Scientist: Which surface of the target, a DUF6415 family natural product biosynthesis protein, does this antibody Fv cover?

The target is: MDTPLGPEVLVGLLAKMHSWQPFDGDALLDDVAAALDDVAPEAEDIGELTARLSRHLVQLVHIAAAVQAERPDECIARLLAWARPLADAELPADRRESVGHVRRIGWAVDGLLERLVETRSLRAAA

The starting Fv, numbered sequentially along each chain, is: VH: QVQLVQSGAEVKKPGASVKVSCKAFGYTFLLSLIHWVRQAPGQGLEWVGWIYDYSGVTNYAQKFQGRVTMTRDTSISTAYMELSRLRSDDTAVYYCARANPGFPEFDIWGQGTMVTVSS VL: DIQMTQSPSSVSASVGDRVTIACRASESVNGWFNWYQQRPGKAPQLLIYAASLLQSGVPSRFSGSGSGTDFTLTINSLQPEDFATYYCQQVWELPFTFGGGTKLEIK

Modelled complex:
């Protein structure tokens, strides 16, 4: 395996994310859990959940793309291929379709986070 | 190496319950989804549901709603599926499987647990 | 629920043959679609995910194609280890559903 990103490059990437929209791992994972739950979000709540998850997804896509540019990884490349269309998609008006959509965004967020953690491409905020 | 190891075969009477375990090795359990799939003898595959290891939230196929309970114990990297009020048509091999991150393909499967329901 | 219809239910073929297995979804699954191989007495194994992407370690004689509702698994130059049952699966909407299987038997 190639050497992971150096500490100063990684700190710069995380600081950039934190300055734009602070990375809160608990909030991110709580939103993922809400999307994956058997009890679907209420119609009035699904738009807000989708918006939060889409913001999480955009953040992770930017981190993953930056990591990919420095050190290509096949798994991250595949994850980006799935995540970019979801990040760009509009929430469907239909209830069934909107529940499926938010769930798929949740899968993408969880998957990108898991891979970035596995490759040590993220550091926890102290 | 990454693997899922399941508990052994069970023989149960109608009306009883069964609890199958699925222990994960070789990776961090925390962010995974564990799926359960069953296969009756000579039949195809049927999705039962999932559990998200981080929070314990579950999603069950409607057919099993009210009879299945999925849980996990993160301290021992183990997921569980309990099926209650067993009937003869619940006789099947029950598999756990891990979904690959970001896309729900089942890339790692347990070896299967045969559950036989007979009088 | 999205129904997955596989055809044929069984096929007999010889080592070296080319085999094509079809799977139809009752509504579009937008490429969120997998193929599995199951040998007798074993757990299923992932072959193809996202309709056309080979899982790591799967021989290049396997290929998947299709989009929307119609999907195809192709096995070029069959080998003895390929005689098994094949299942398609959609992962677009819950509940995830599998096709009924295609048993590939030696002629």
């Amino acid at each position: 395996m190639d050497t992971p990103l150096g500490p100063e490059v990684l700190v710069g990437l995380l600081a950039k994310m934190h300055s734009w929209q602070p990375f809160d791992g608990d909030a991110l994972l709580d939103d993922v859990a809400a999307a994956l739950d058997d009890v679907a979000p209420e119609a009035e709540d699904i738009g807000e959940l989708t918006a939060r998850l889409s913001r999480h997804l955009v953040q992770l896509v930017h981190i993953a793309a930056a990591v990919q540019a420095e050190r290509p990884d096949e798994c991250i490349a595949r994850l980006l291929a799935w995540a970019r269309p979801l990040a760009d998609a509009e929430l469907p008006a239909d209830r069934r379709e909107s529940v499926g959509h938010v769930r798929r965004i949740g899968w993408a967020v969880d998957g990108l986070l898991e891979r970035l953690v596995e490759t040590r491409s993220l550091r926890a905020a102290a | 190496q990454v693997q899922l190891v399941q508990s052994g075969a069970e023989v149960k009477k109608p009306g009883a319950s069964v609890k199958v375990s699925c222990k994960a090795f070789g990776y961090t359990f925390l962010l995974s989804l564990i799926h359960w799939v069953r296969q009756a003898p000579g039949q195809g595959l049927e999705w039962v549901g999932w559990i998200y290891d981080y929070s314990g939230v579950t999603n069950y196929a409607q057919k099993f709603q009210g009879r299945v309970t999925m849980t996990r114990d993160t301290s021992i990297s183990t997921a569980y599926m309990e099926l209650s009020r067993l009937r003869s048509d619940d006789t099947a091999v029950y598999y756990c499987a891990r979904a690959n991150p970001g896309f729900p393909e089942f890339d790692i499967w347990g070896q299967g647990t045969m559950v036989t329901v007979s009088s | 629920d999205i129904q997955m219809t596989q055809s044929p239910s069984s096929v007999s073929a010889s080592v070296g043959d080319r085999v094509t297995i079809a799977c139809r979804a009752s509504e579009s699954v937008n490429g969120w679609f997998n193929w599995y191989q199951q040998r007798p007495g074993k757990a299923p194994q992932l072959l193809i995910y996202a309709a056309s992407l080979l899982q790591s370690g799967v021989p290049s004689r396997f290929s998947g194609s299709g989009s929307g509702t119609d999907f195809t698994l192709t096995i070029n130059s069959l080998q003895p280890e390929d005689f098994a049952t094949y299942y398609c699966q959609q992962v677009w909407e819950l509940p995830f559903t599998f096709g009924g299987g295609t048993k590939l038997e030696i002629k």

Colleague: A mostly helical face, where leucines and tryptophans lie among acidic residues and arginines. All structures and binding changes here are computed rather than measured.

Scientist: What does heavy-chain p.Leu33Ala + p.Pro104Gln do?

Colleague: The pair is predicted to destabilize the complex. In CDR-H1, alanine loses leucine's glancing contact with target Leu36 and Trp107, while in CDR-H3 glutamine rests on Trp107 as proline does. Heavy-chain Trp50 also loses its Trp107 contact, so thinner packing may outweigh new hydrogen bonds elsewhere.

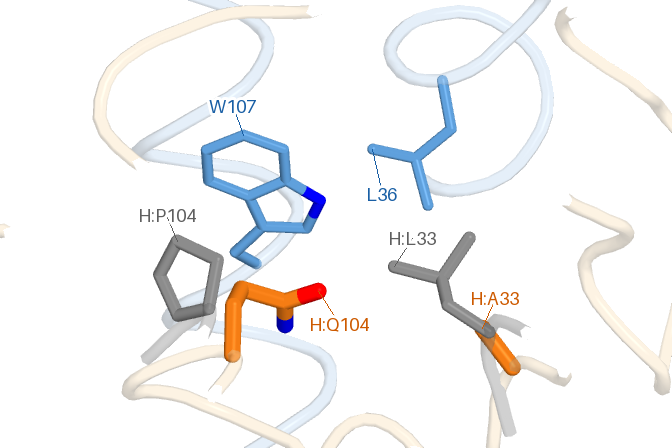
Heavy-chain p.Leu33Ala + p.Pro104Gln, old side chains gray and new ones orange, with target Leu36 and Trp107 in blue. Dashes in these pictures mark polar contacts in a single prediction; a bond that most other predictions lack is treated as absent in the text.

Scientist: And heavy-chain p.Leu31Gln + p.Asn59Arg?

Colleague: Predicted affinity is far lower, and no reliable binding arrangement emerges. In the current lead, still the starting design, heavy-chain Leu31 lies against target Leu29, Leu113 and Glu114, and heavy-chain Asn59 against target Asp38. Making the leucine contact polar may be costly, but either mutation could be responsible.

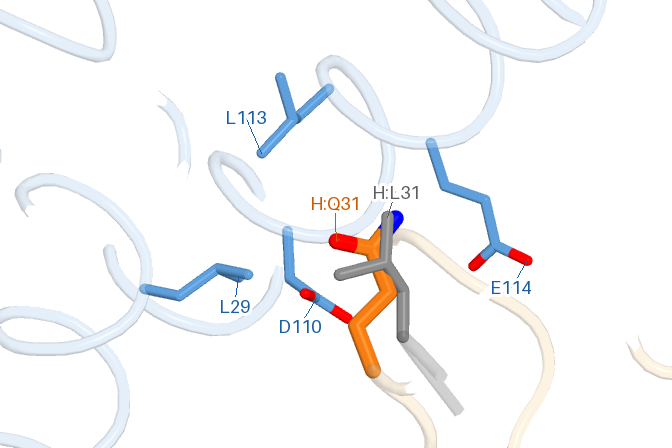
Heavy-chain p.Leu31Gln with target Leu29, Leu113 and Glu114.

Scientist: What about heavy-chain p.Trp50Phe + p.Tyr52Arg, in CDR-H2?

Colleague: The predicted effect is neutral, so neither is kept. Phenylalanine still touches target Leu36 and Trp107 but cannot hydrogen-bond to Leu36's backbone. Arginine trades tyrosine's packing and its hydrogen bond to target Asp110 for a salt bridge there, which may compensate.

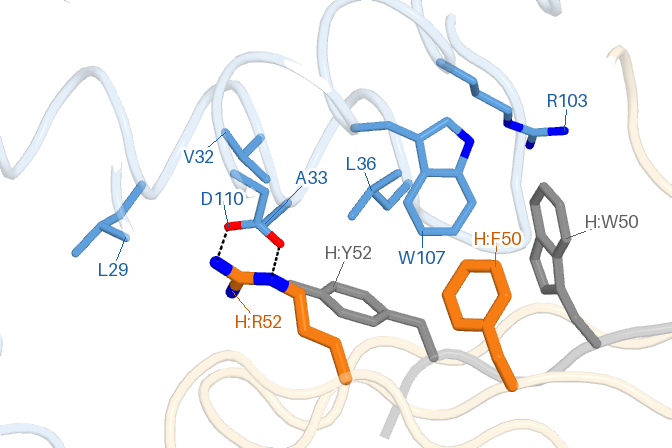
Heavy-chain p.Trp50Phe + p.Tyr52Arg with target Leu36, Trp107 and Asp110.

Scientist: Heavy-chain p.Asn59Asp + light-chain p.Glu93Asp?

Colleague: The predicted effect is strongly negative, leaving the Fv's placement uncertain. The original asparagine touches target Asp38, which might repel aspartate. The light-chain glutamate forms a salt bridge with target Arg96, which a shorter side chain might miss.

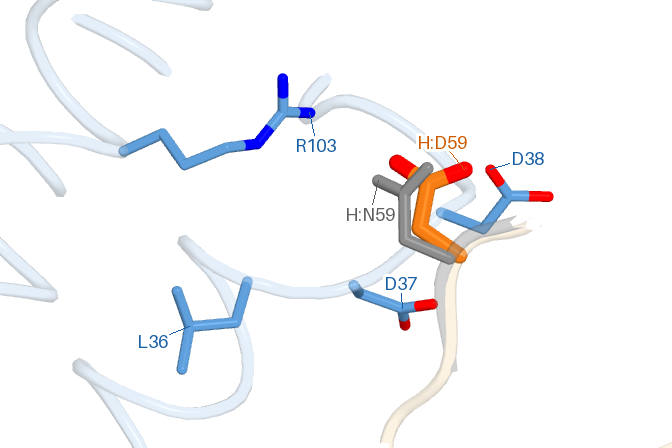
Heavy-chain p.Asn59Asp overlaid on the earlier pose, with target Asp37 and Asp38.

Scientist: How does heavy-chain p.Tyr52Lys + p.Phe103Tyr fare?

Colleague: Predicted affinity is much lower, without a dependable structure. Lysine removes a ring that covers target Val32, Ala33 and Leu36, while the new tyrosine adds a hydroxyl where phenylalanine meets target Trp82. Either could disturb nonpolar packing.

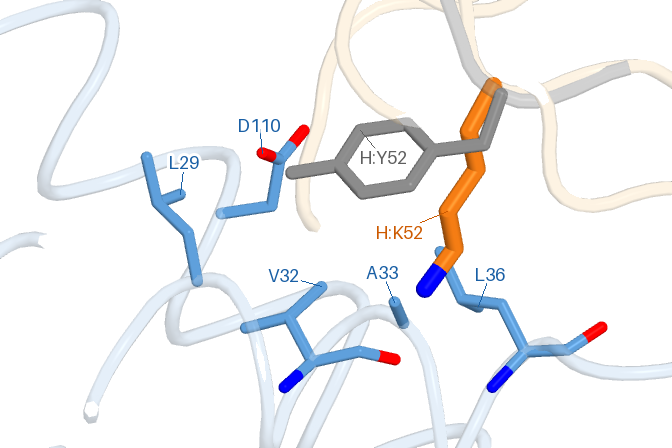
Heavy-chain p.Tyr52Lys overlaid on the earlier pose, with target Val32, Leu36 and Asp110.

Scientist: And heavy-chain p.Thr28Ile, in CDR-H1?

Colleague: Predicted affinity is about the same, and the current lead stays. Threonine has no steady partner here, whereas isoleucine reaches target Val117. Meanwhile, light-chain Tyr49 loses its packing against target Arg78.

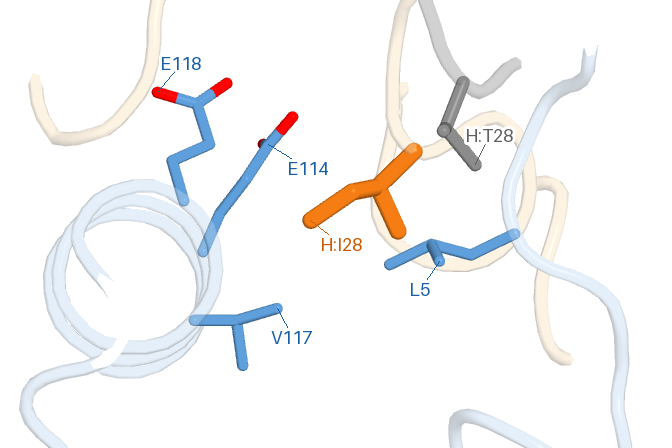
Heavy-chain p.Thr28Ile with target Val117 and Glu118.

Scientist: What about heavy-chain p.Pro104Gln alone?

Colleague: It is predicted to stabilize the complex, and this design becomes the current lead. Both residues lie against target Trp107, and heavy-chain Trp50 loses its hydrogen bond to target Leu36, so the contacts don't explain the gain. The result does implicate p.Leu33Ala in the earlier pair's setback.

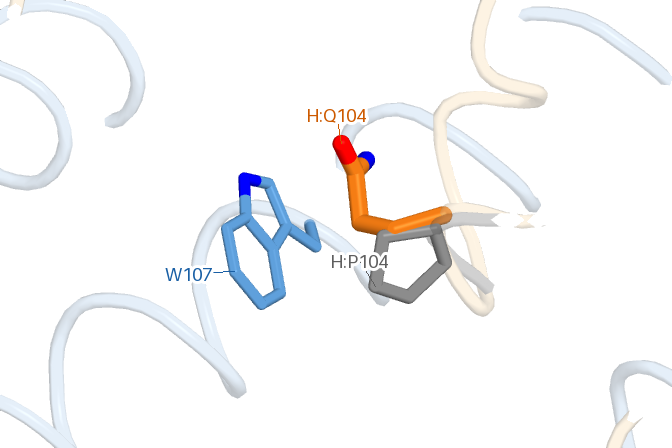
Heavy-chain p.Pro104Gln with target Trp107.

Scientist: Heavy-chain p.Phe103Arg + light-chain p.Leu94Glu?

Colleague: They are predicted to destabilize the complex severely, and the new contacts are uncertain. Phenylalanine against target Trp82 and leucine against target Arg103 both give way to charged residues, probably sacrificing hydrophobic packing.

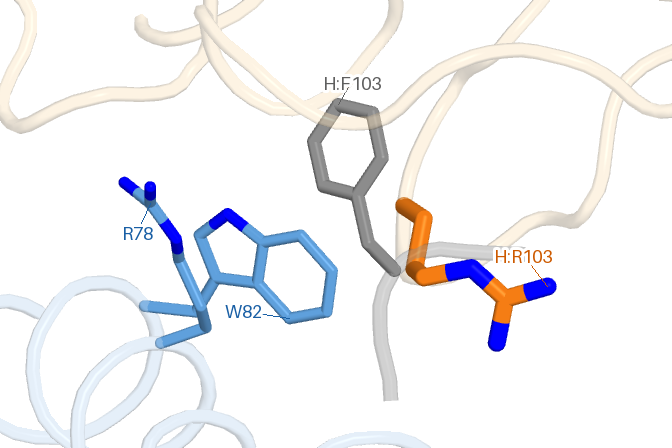
Heavy-chain p.Phe103Arg with target Arg78 and Trp82.

Scientist: What happens with heavy-chain p.Tyr54His, in CDR-H2?

Colleague: Predicted affinity is essentially unchanged, so tyrosine stays. Either ring leans on target Leu29, suggesting that a smaller one suffices for this contact.

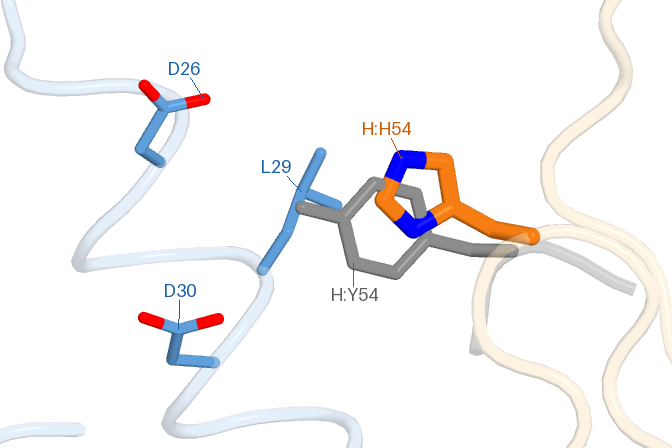
Heavy-chain p.Tyr54His with target Asp26, Leu29 and Asp30.

Scientist: And heavy-chain p.Gln104Asp?

Colleague: Predicted affinity is far lower, with no trustworthy pose. Glutamine offers target Trp107 a neutral amide, whereas aspartate is shorter and carries a charge that may be costly to bury.

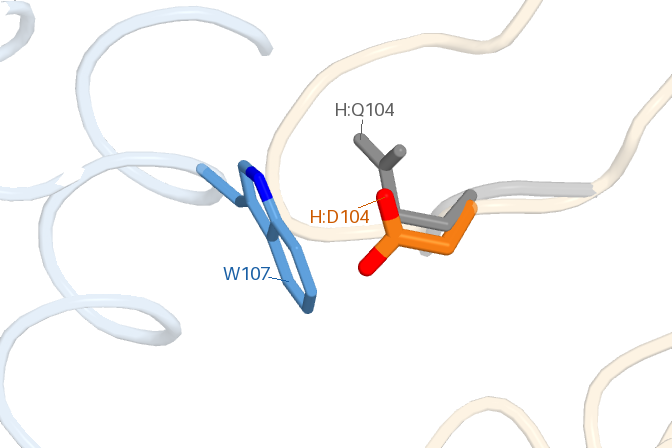
Heavy-chain p.Gln104Asp overlaid on the earlier pose, with target Trp107.

Scientist: What about heavy-chain p.Gln104Glu?

Colleague: The predicted effect is again strongly negative, and the pose unresolved. Glutamate matches glutamine's length, so charge beside target Trp107 seems a likelier problem than reach. Glutamine stays.

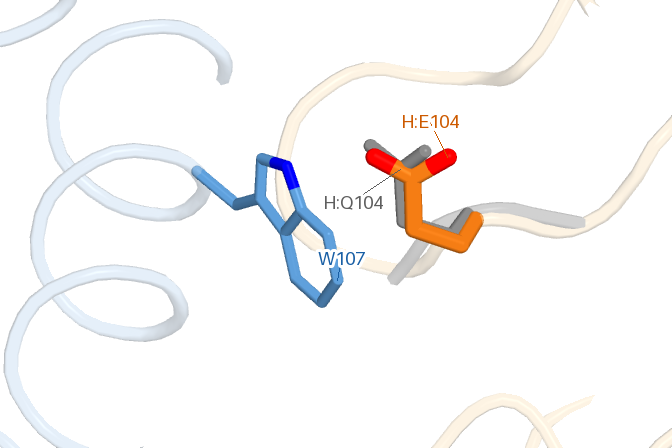
Heavy-chain p.Gln104Glu overlaid on the earlier pose, with target Trp107.

Scientist: Heavy-chain p.Thr58Glu, in CDR-H2?

Colleague: It is predicted to destabilize the complex greatly. Both residues make the same backbone-to-backbone hydrogen bond with target Asp38, so contacts leave this unexplained. Repulsion from target Asp37 and Asp38 is one possibility.

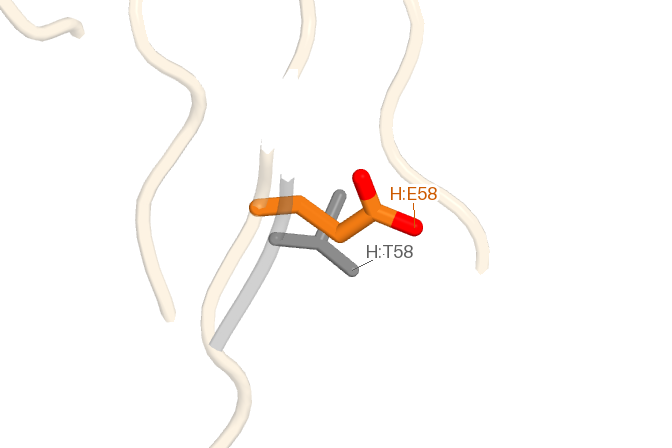
Heavy-chain p.Thr58Glu, with no target residue close enough to draw.

Scientist: How does heavy-chain p.Asp53Pro fare?

Colleague: Predicted affinity is higher, and the mutation joins the current lead. Neither residue steadily touches the target, but neighbouring heavy-chain Tyr54 gains hydrogen bonds to target Asp30 and the Asp26 backbone, and heavy-chain Leu33 settles against target Trp107. Proline may shape CDR-H2, or removing a negative charge may help near this acidic surface.

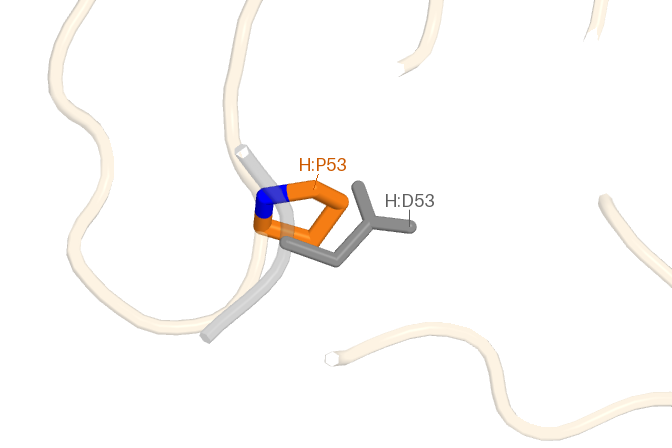
Heavy-chain p.Asp53Pro, with no target residue near enough to show.

Scientist: And heavy-chain p.Thr28Ile + p.Glu105Ala?

Colleague: The predicted effect is positive, and both are kept. Threonine, which in the current lead hydrogen-bonds to target Glu118, gives way to isoleucine against Val117. Heavy-chain position 105 has no steady contact either way, but its CDR-H3 neighbours gain some: Pro101 with target Asp110, the Gly102 backbone with target Trp82, and Phe103 with target Leu79. Removing the charge may help, but p.Thr28Ile's neutral result comes from a different background, so neither mutation earns sole credit.

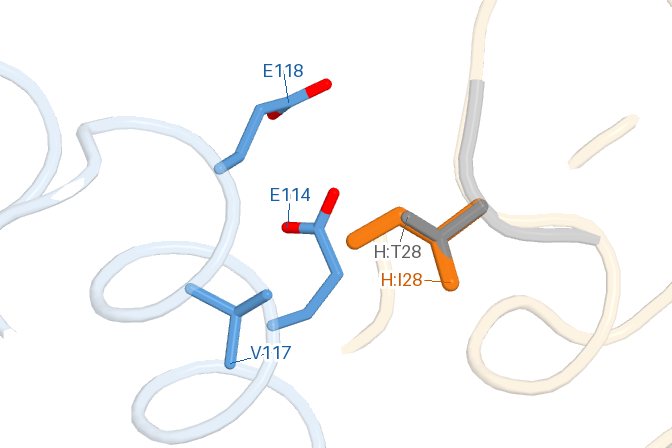
Heavy-chain p.Thr28Ile, the old binder overlaid on the new pose, with target Val117 and Glu118.

Scientist: What about heavy-chain p.Tyr52Phe?

Colleague: Predicted affinity holds level, and tyrosine stays. Phenylalanine preserves the packing against target Val32, Ala33, Leu36 and Asp110 without the Asp110 hydrogen bond, suggesting that the hydroxyl adds little.

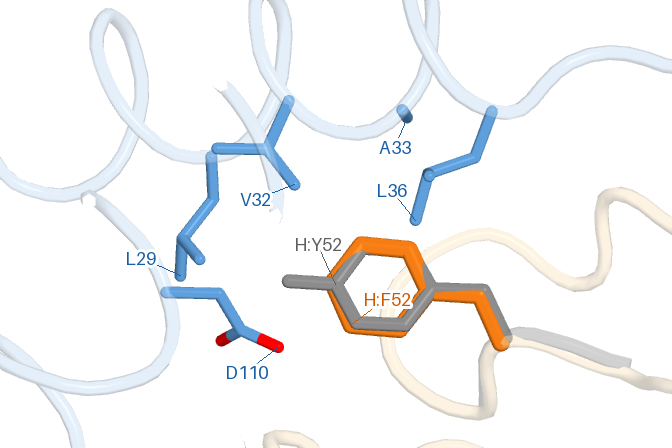
Heavy-chain p.Tyr52Phe with target Val32, Ala33, Leu36 and Asp110.

Scientist: Which design is best overall?

Colleague: Heavy-chain p.Thr28Ile + p.Asp53Pro + p.Pro104Gln + p.Glu105Ala, with a confidently modelled interface and far higher predicted affinity than the start.

Its sequence is: VH: QVQLVQSGAEVKKPGASVKVSCKAFGYIFLLSLIHWVRQAPGQGLEWVGWIYPYSGVTNYAQKFQGRVTMTRDTSISTAYMELSRLRSDDTAVYYCARANPGFQAFDIWGQGTMVTVSS VL: DIQMTQSPSSVSASVGDRVTIACRASESVNGWFNWYQQRPGKAPQLLIYAASLLQSGVPSRFSGSGSGTDFTLTINSLQPEDFATYYCQQVWELPFTFGGGTKLEIK

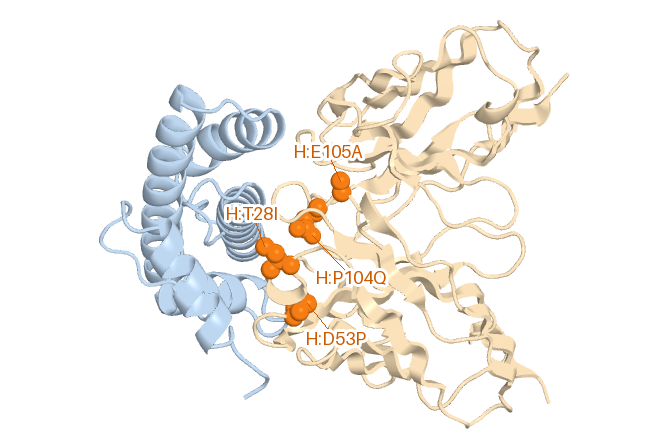
The final complex, target pale blue and binder pale orange, with side chains changed from the start as orange spheres.

Scientist: So what does this target want from a binder?

Colleague: The predictions favor uncharged side chains around target Trp107: heavy-chain Leu33, Trp50 and Gln104, with light-chain Trp32 and Phe96. They also favor keeping heavy-chain Phe103 on target Trp82, heavy-chain Leu31 on target Leu29, and light-chain Leu94 on target Arg103, though that evidence comes from paired mutations. Rings suit heavy-chain positions 52 and 54, and arginine at 52 is tolerated alongside Phe50.

Above all, they favor a less acidic heavy chain. Avoid aspartate or glutamate at 104, glutamate at 58 and probably alanine at 33, and prefer Pro53 and the Ile28 and Ala105 pair.